# A nanobody against the putative regulatory protein JST12_15005

A phenylalanine on a beta strand is the only aromatic residue in this site on JST12_15005, a putative regulatory protein from Armatimonadota. Beside it lie a helix bearing methionines and arginines, and a short loop with an aspartate between glycines.

The target, possibly one domain of the protein: MSPILNVGFNNYVVTDKVVALVSSESAPMRRMVQILRKEGKVIDATQGRRTRSVLFTSGDGIVLSAISQETLAKRLTGGDNTVGESEEDEE

The starting nanobody: QVQLQESGGGLVQPGGSLRLSCIASGRTSSIIIIGWFRQVPGKERTFVSGIIWVNDNTYYVNSVKGRFTISRDRAKNTVYLQMNSLKPEDTAVYYCAADTPGSDEGYWGQGTQVTVSS

Folding the sequences together gives this model.
């Protein structure tokens, strides 16, 4: 398992701090993200592209990624963590 | 599908406490996160606190941190919100909600009224 996870656009999270990886947003999740963003608890790694994954951390924050849950899961299990295609996988 | 039912609301004086319960049934193994939300008339439901189903990691909005505690009983498929040091601004209808894979609307309970008034 890589000690860091590329979540897009050369943003990384420490793998040991990821507690859940979710592939989509529902209405409850969107409402949670809205208030946590206002409280400065959201790291937005999407660069304005559509959110494909939400990463919950062991702290009180979350990370938004434009990379699919499937691609991020592969990176956690030893897949390619370094290629620029991470910026293109969000579609 | 997941069904959620809240209980434990009521009328309490400022400084008082209440414990809300949310019982989950149905396909509860698909739940990713359960959270408490609250709504006052004329406003949208807003997040209060959440718990990750598989590992019990918790999240709170700043206005309730230190006063509210979310927890769960895995054997009973029940999530609790212990609300201490209640203030009039905590008056709202409280909903529990669940996020599951592939659900756009999520799953919501019917709501339970909490009123903090002297």
């Amino acid at each position: 398992m890589s000690p860091i996870l590329n979540v897009g656009f050369n943003n990384y999270v420490v793998t040991d701090k990821v507690v859940a990886l979710v592939s989509s947003e529902s209405a409850p999740m969107r409402r949670m993200v809205q208030i946590l963003r206002k409280e400065g608890k959201v790291i937005d790694a999407t660069q304005g592209r559509r959110t494909r994954s939400v990463l919950f951390t062991s702290g009180d924050g979350i990370v938004l990624s434009a990379i699919s849950q499937e691609t991020l899961a592969k990176r956690l299990t030893g897949g390619d963590n370094t290629v620029g295609e991470s910026e293109e996988d969000e579609e | 599908q997941v069904q959620l039912q809240e209980s434990g609301g009521g009328l309490v004086q400022p400084g008082g406490s209440l414990r809300l319960s949310c019982i989950a049934s149905g396909r509860t193994s698909s739940i990713i996160i359960i959270g408490w939300f609250r709504q006052v008339p004329g406003k949208e439901r807003t997040f209060v606190s959440g718990i990750i189903w598989v590992n019990d990691n918790t999240y709170y909005v700043n206005s309730v941190k230190g006063r509210f505690t979310i927890s769960r009983d895995r054997a009973k498929n029940t999530v609790y919100l212990q609300m201490n040091s209640l203030k009039p601004e905590d008056t709202a209808v409280y909903y529990c909600a669940a996020d599951t894979p592939g659900s756009d609307e999520g799953y919501w309970g019917q709501g339970t009224q909490v009123t903090v008034s002297s």

Numbering is sequential along each chain, with no antibody scheme applied. Every structure and every effect on binding here comes from computation, not experiment.

In the starting model, binder Ile33, Ile52 and Tyr59 gather around that phenylalanine, target Phe56. The binder's framework covers the helix, while its CDR3 loop meets the helix's beginning. All mutations are in the binder, and each variant is built from and compared with the reference, the best design so far.

## CDR1 and CDR2 at the target's strands

Problem: Would Ile33Phe + Asn55Thr tighten or loosen the grip on the target?

Solution: Tighten it, the prediction says, and this variant becomes the reference. In CDR1, Ile33 lies against target Phe56, whereas Phe33 also reaches target Met29 and Met32. In CDR2, Thr55 gives up the hydrogen bond from Asn55 to the backbone of target Val19. Aromatic rings sit well against methionine, which could explain the gain, but neither mutation is tested alone.

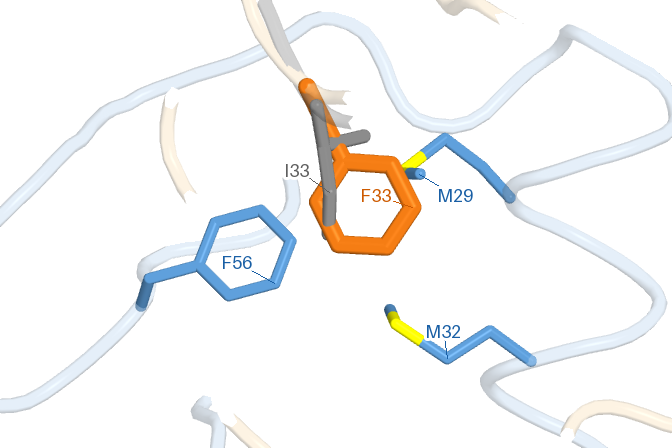
Ile33Phe, with the old side chain gray, the new one orange, and target Met29, Met32 and Phe56 blue. In every panel, a dashed line is a polar contact in that particular model; the text follows the consensus of the predictions, so the two can differ.

## CDR3 at the start of the helix, CDR2 at the strand edge

Problem: How does Gly106Tyr stack up against the reference?

Solution: Behind it in predicted binding. The CDR3 glycine only grazes target Ser26 and Pro28, while tyrosine presses on both and on Ala27. However, binder Asp104 loses its backbone hydrogen bond with target Ala27, and binder Ile32 and Trp108 leave target Val22 and Arg31, respectively. The added bulk seems to unseat existing contacts.

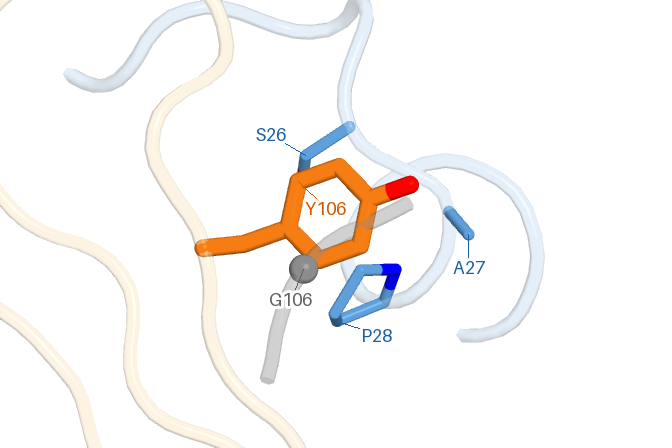
Gly106Tyr beside target Ser26, Ala27 and Pro28.

Problem: Determine whether Glu105Arg retains, exceeds or falls short of the reference's binding.

Solution: It is predicted to retain it, and the reference stands. Either residue merely brushes target Ala27 and Pro28, so the reversed charge probably has little to act on.

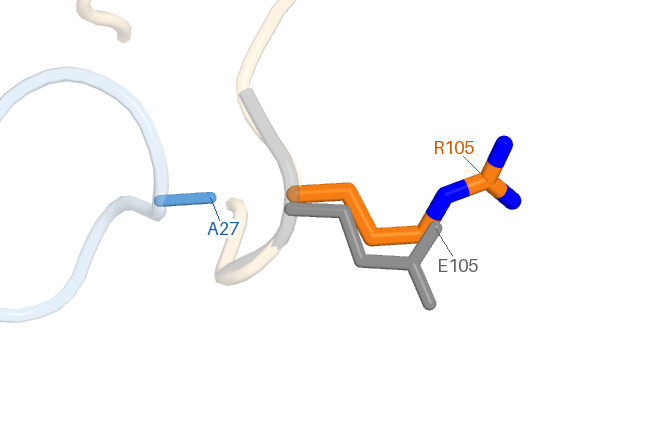
Glu105Arg near target Ala27.

Problem: Would Ser103Thr + Gly106Val tighten or loosen the grip?

Solution: Loosen it, as modelled. Thr103 loses serine's faint touch on target Ser26. Val106 settles against target Pro28, and the backbone bond between binder Asp104 and target Ala27 disappears again. That echo of the tyrosine variant points to position 106, though this pair alone cannot settle it.

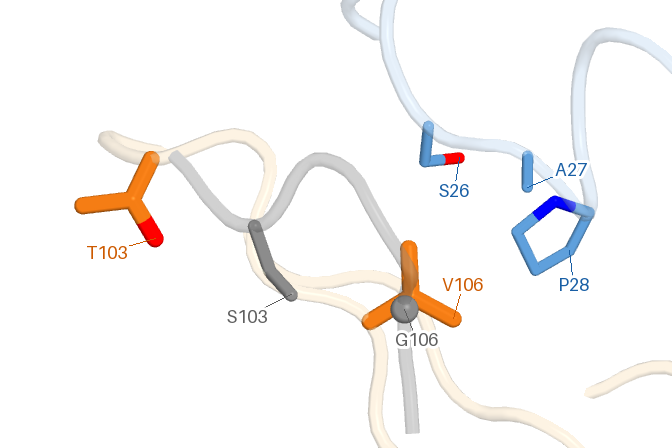
Ser103Thr + Gly106Val with target Ser26, Ala27 and Pro28.

Problem: Over in CDR2, how does Tyr59Ala compare with the reference?

Solution: Far behind it in computed binding. Tyr59 rests on target Phe56 and Asp60 and hydrogen-bonds to the backbone of target Thr57. A methyl group has neither that reach nor a hydrogen-bond donor, which may explain the drop. The variant cannot be placed reliably on the target, so its contacts are unknown.

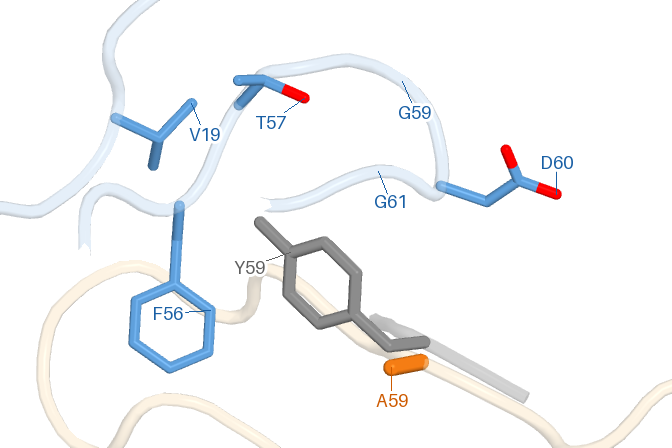
Tyr59Ala with target Phe56, Thr57, Asp60 and their neighbours.

Problem: Back in CDR3, does Glu105Ala retain, exceed or fall short of the reference's binding?

Solution: It retains it in the model, and Glu105 stays. Alanine skims target Ala27 and Pro28 just as glutamate does. With acidic, basic and small residues faring alike, this side chain appears to contribute little.

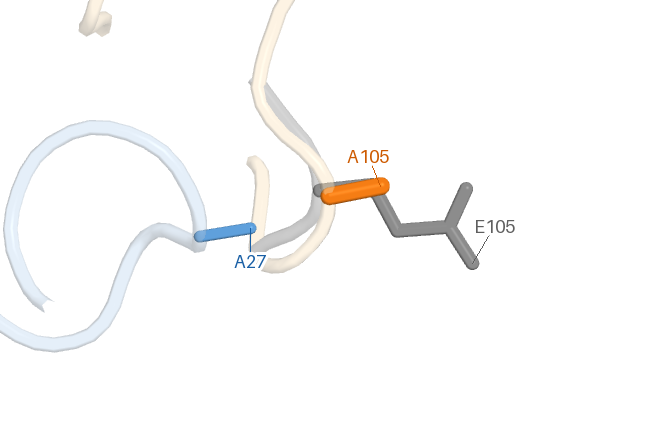
Glu105Ala near target Ala27.

Problem: Would Gly106Phe strengthen or weaken the hold?

Solution: Weaken it greatly, by prediction. The ring turns glycine's light contact with target Ser26 and Pro28 into packing. Meanwhile, hydrogen bonds from binder Asp99 to target Ser26 and from binder Asp104 to target Ala27 vanish, and binder Trp108 leaves target Arg31. Once more, a side chain here seems to crowd CDR3 out of position.

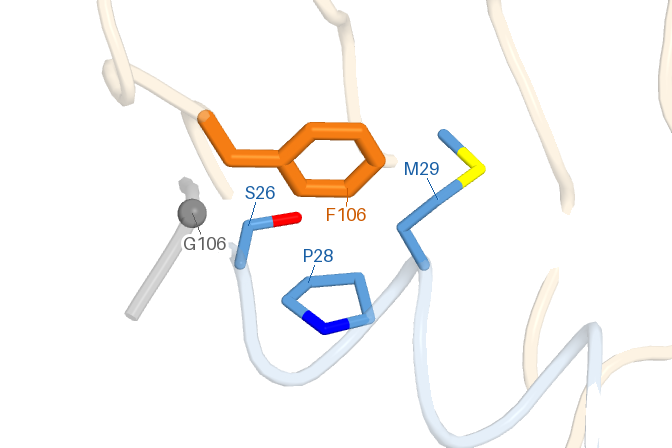
Gly106Phe beside target Ser26, Pro28 and Met29.

Problem: How does Asp99Ile + Asp104Glu measure up against the reference?

Solution: Roughly level in predicted binding, so neither is kept. Ile99 trades the hydrogen bond to target Ser26 for packing against Pro28, while staying on Met29. Glu104 gives up aspartate's backbone bond with target Ala27 and salt bridge with target Arg30, and lies against the like-charged target Glu25. New packing may offset the polar losses, but the contacts do not really explain the tie.

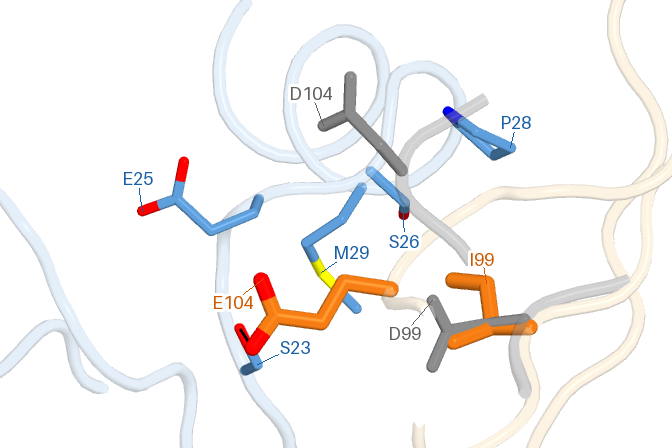
Asp99Ile + Asp104Glu, with the old binder laid onto the new pose, near target Glu25, Ser26, Pro28 and Met29.

Problem: Determine whether Ser103Thr alone matches, exceeds or falls short of the reference.

Solution: It matches it in computed binding and is not adopted. Threonine, like serine, makes only glancing contact with target Ser26. This implicates Gly106Val in the loss seen when the two came together.

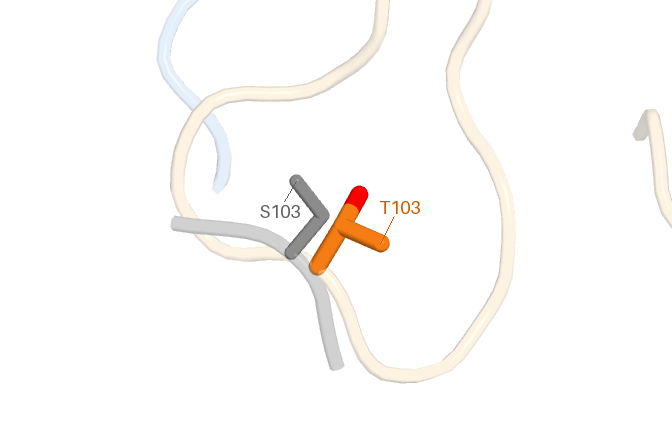
Ser103Thr, with no target residue close enough to be drawn.

Problem: Would Asp104Pro tighten or loosen the grip?

Solution: Likely neither, according to the model, and Asp104 remains. Proline forfeits the salt bridge with target Arg30 but keeps the backbone bond with target Ala27, since its carbonyl can still accept a hydrogen bond. The salt bridge therefore looks dispensable.

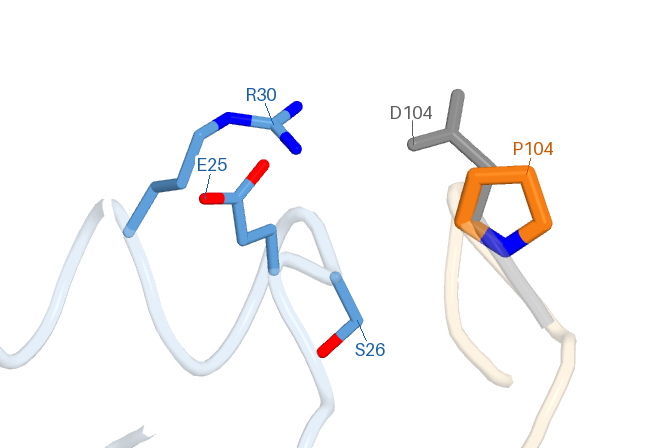
Asp104Pro with target Glu25, Ser26 and Arg30.

## CDR2 around target Phe56, CDR3 at target Ser26

Problem: How does Tyr59Gln stack up against the reference?

Solution: Roughly level in predicted binding, leaving the reference unchanged. Glutamine still leans on target Phe56, and bonds to the backbone of target Asp60 instead of Thr57, while binder Phe33 slips off Phe56. Apparently a long side chain with a polar tip can stand in for the ring.

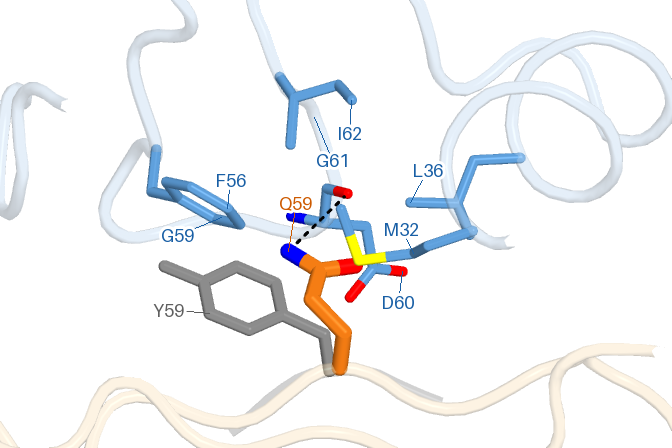
Tyr59Gln with target Phe56 and the loop from Gly59 to Gly61.

Problem: Does Tyr59Arg retain, exceed or fall short of the reference's binding?

Solution: It is predicted to exceed it, and becomes the new reference. Arginine keeps tyrosine's contacts with target Phe56, Asp60 and the Thr57 backbone. It adds packing against target Leu36 and hydrogen bonds to the backbones of target Gly59, Asp60 and Gly61, although binder Phe33 again leaves Phe56.

The likely reason is that arginine's long stem covers nonpolar surface while its guanidinium group donates hydrogen bonds to the loop's carbonyls. Tyrosine and glutamine offer less of this bonding, and alanine's side chain none.

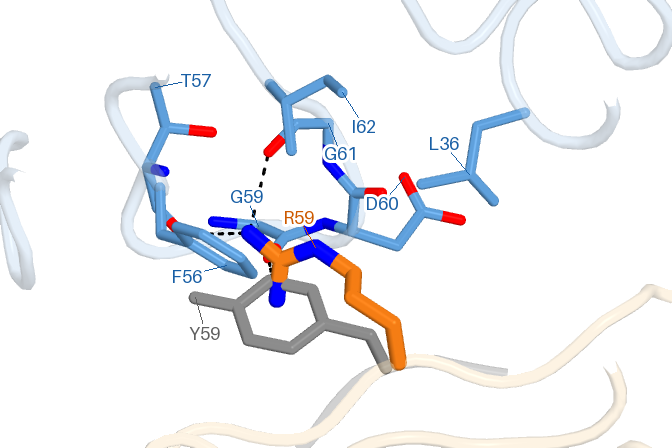
Tyr59Arg with target Leu36, Phe56, Thr57 and the loop from Gly59 to Gly61.

Problem: In CDR3, would Asp99Val tighten or loosen the grip?

Solution: Loosen it, as computed. Valine lies against target Pro28 and Met29, but its side chain cannot replace aspartate's hydrogen bond to Ser26. Binder Phe33 regains target Phe56, yet binder Ile32 and Arg59 leave target Val22 and Leu36, respectively, and the salt bridge to target Arg30 breaks. Aspartate may help set the binder's position, although the tie with Asp99Ile + Asp104Glu suggests its loss can be compensated.

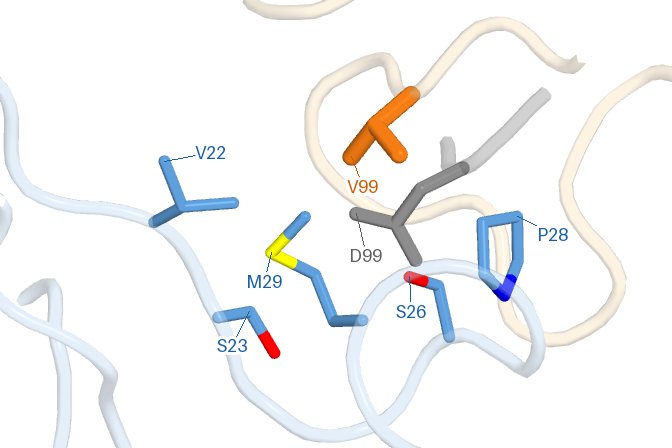
Asp99Val with target Ser26, Pro28 and Met29.

Problem: How does Asn57Val fare against the reference?

Solution: Ahead of it in predicted binding, and it is carried forward as the reference. By this stage, Asn57 in CDR2 simply rests on target Val19, without its starting hydrogen bond. Valine covers target Val19, Ala20 and Phe56, a nonpolar patch that plausibly suits it better than an amide. Elsewhere, binder Ile52 shifts from target Ala20 to Val22, binder Ile32 gains target Glu25, and binder Phe33 gains target Pro28.

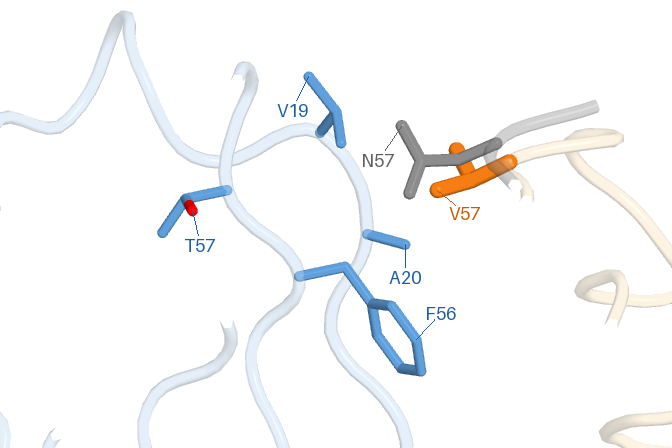
Asn57Val with target Val19, Ala20, Phe56 and Thr57.

Problem: Determine whether Val57Pro retains, exceeds or falls short of the reference's binding.

Solution: It falls short in the model. Proline covers the same target residues as valine, but binder Ile32 leaves target Glu25, binder Asp99 loses packing and a backbone hydrogen bond at target Ser26, and binder Lys65 nears the like-charged target Lys41. Proline's constrained backbone perhaps alters how the whole binder sits.

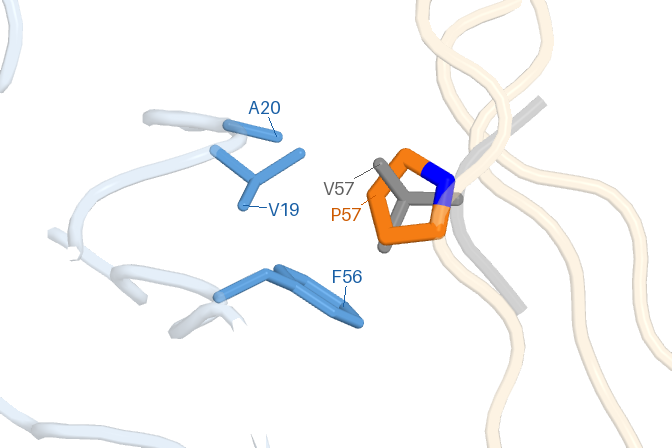
Val57Pro with target Val19, Ala20 and Phe56.

## The stretch leading from strand to helix

Problem: Would Gly106Arg tighten or loosen the grip?

Solution: It is expected to loosen it sharply. Glycine lightly touches target Ser26, Ala27 and Pro28, whereas arginine yields no trustworthy arrangement of the complex. With tyrosine, valine and phenylalanine also losing ground, the simplest inference is that the loop needs glycine's small size or backbone freedom.

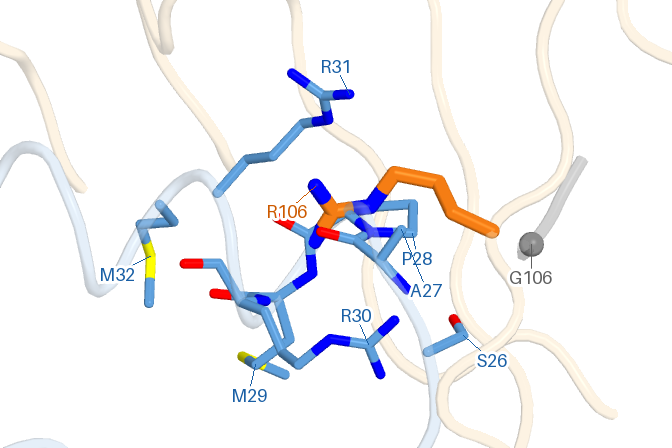
Gly106Arg, laid onto the earlier design's pose, beside target residues Ser26 through Met32.

Problem: How does Ile52Phe + Ala98Ile stack up against the reference?

Solution: Far behind it in modelled binding. In CDR2, Phe52 keeps target Val22 and Phe56 and adds Ala20. In CDR3, Ala98 grazes target Ser26 and Pro28, and Ile98 only the latter. Binder Val57, Phe33 and Ile32 lose target Phe56, Pro28 and Glu25, respectively. Extra bulk may disturb a close fit, but the blame cannot be assigned to either mutation.

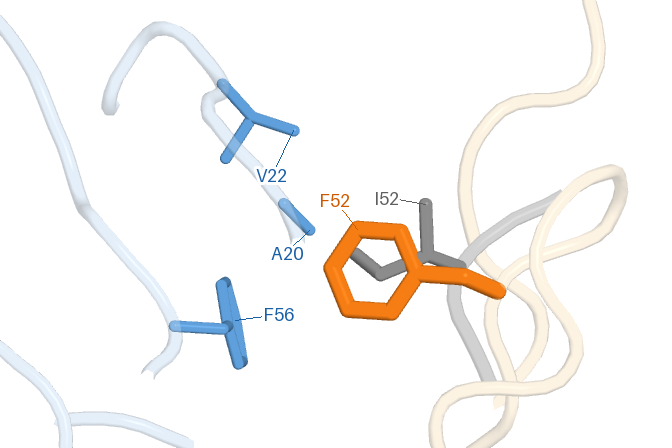
Ile52Phe with target Ala20, Val22 and Phe56.

Problem: Does Pro101Arg retain, exceed or fall short of the reference's binding?

Solution: It retains it, by prediction, and Pro101 stays in CDR3. Both residues lie against target Glu25, and arginine forms no salt bridge there despite its opposite charge. Binder Arg59 loses contact with target Met32 at no evident cost.

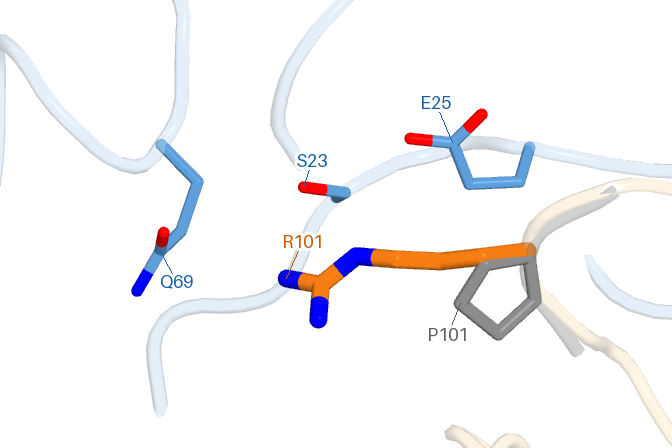
Pro101Arg with target Ser23, Glu25 and Gln69.

Problem: Would Asp99Tyr strengthen or weaken the hold?

Solution: Weaken it greatly, the model predicts. In the reference, Asp99 hydrogen-bonds to the side chain of target Ser26 and the backbones of Ser26 and Met29. Tyrosine touches both residues but makes none of these bonds, and binder Ile32, Phe33 and Ile52 lose target Glu25, Pro28 and Val22, respectively. A small carboxylate suits the free backbone NH groups where a helix begins. Tyrosine probably pays both for removing it and for being bulkier than valine or isoleucine.

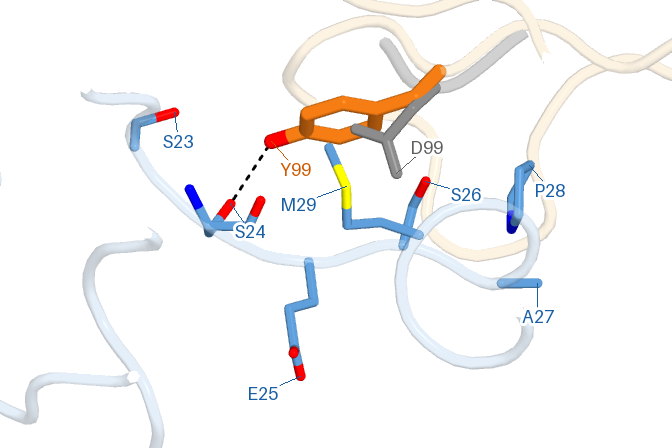
Asp99Tyr beside target residues Ser23 through Met29.

## The whole interface

The best design carries Ile33Phe + Asn55Thr + Asn57Val + Tyr59Arg. Its complex is modelled with confidence, and its predicted binding is far better than the starting design's.

Its sequence: QVQLQESGGGLVQPGGSLRLSCIASGRTSSIIFIGWFRQVPGKERTFVSGIIWVTDVTRYVNSVKGRFTISRDRAKNTVYLQMNSLKPEDTAVYYCAADTPGSDEGYWGQGTQVTVSS

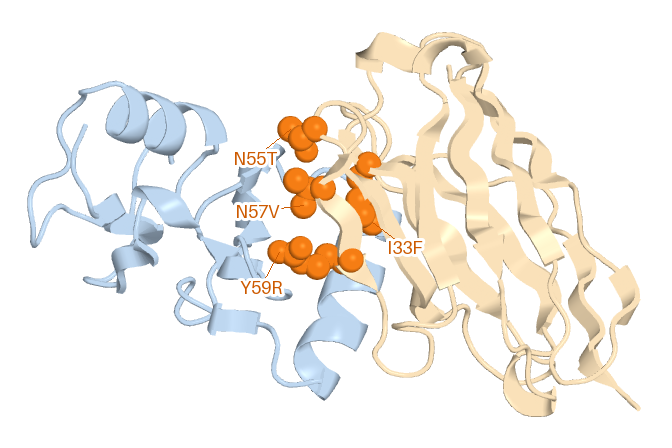
The final complex, with the target pale blue, the binder pale orange, and side chains that differ from the start as orange spheres.

Around target Phe56, the predictions favor moderately sized nonpolar side chains, binder Val57 and Ile52. At binder position 59 they favor a long hydrogen-bond donor, with arginine the best of those tried against the neighbouring loop's backbone. Binder Phe33 fits against target Met29 and Met32, though its gain is seen only together with Thr55. Framework residues Phe37, Phe47, Val61 and Trp108 cover the target helix, but are never varied.

At the start of that helix, the predictions favor keeping binder Asp99 for its hydrogen bonds and Gly106 for its close fit. The mutations tried singly at binder positions 101, 103, 104 and 105 make little difference, even when they change the charge.

In the binder, the predictions argue against a side chain at 106, alanine at 59, proline at 57, valine or tyrosine at 99, and enlarging 52 and 98 together. They favor added packing that leaves CDR3 seated at the start of the helix.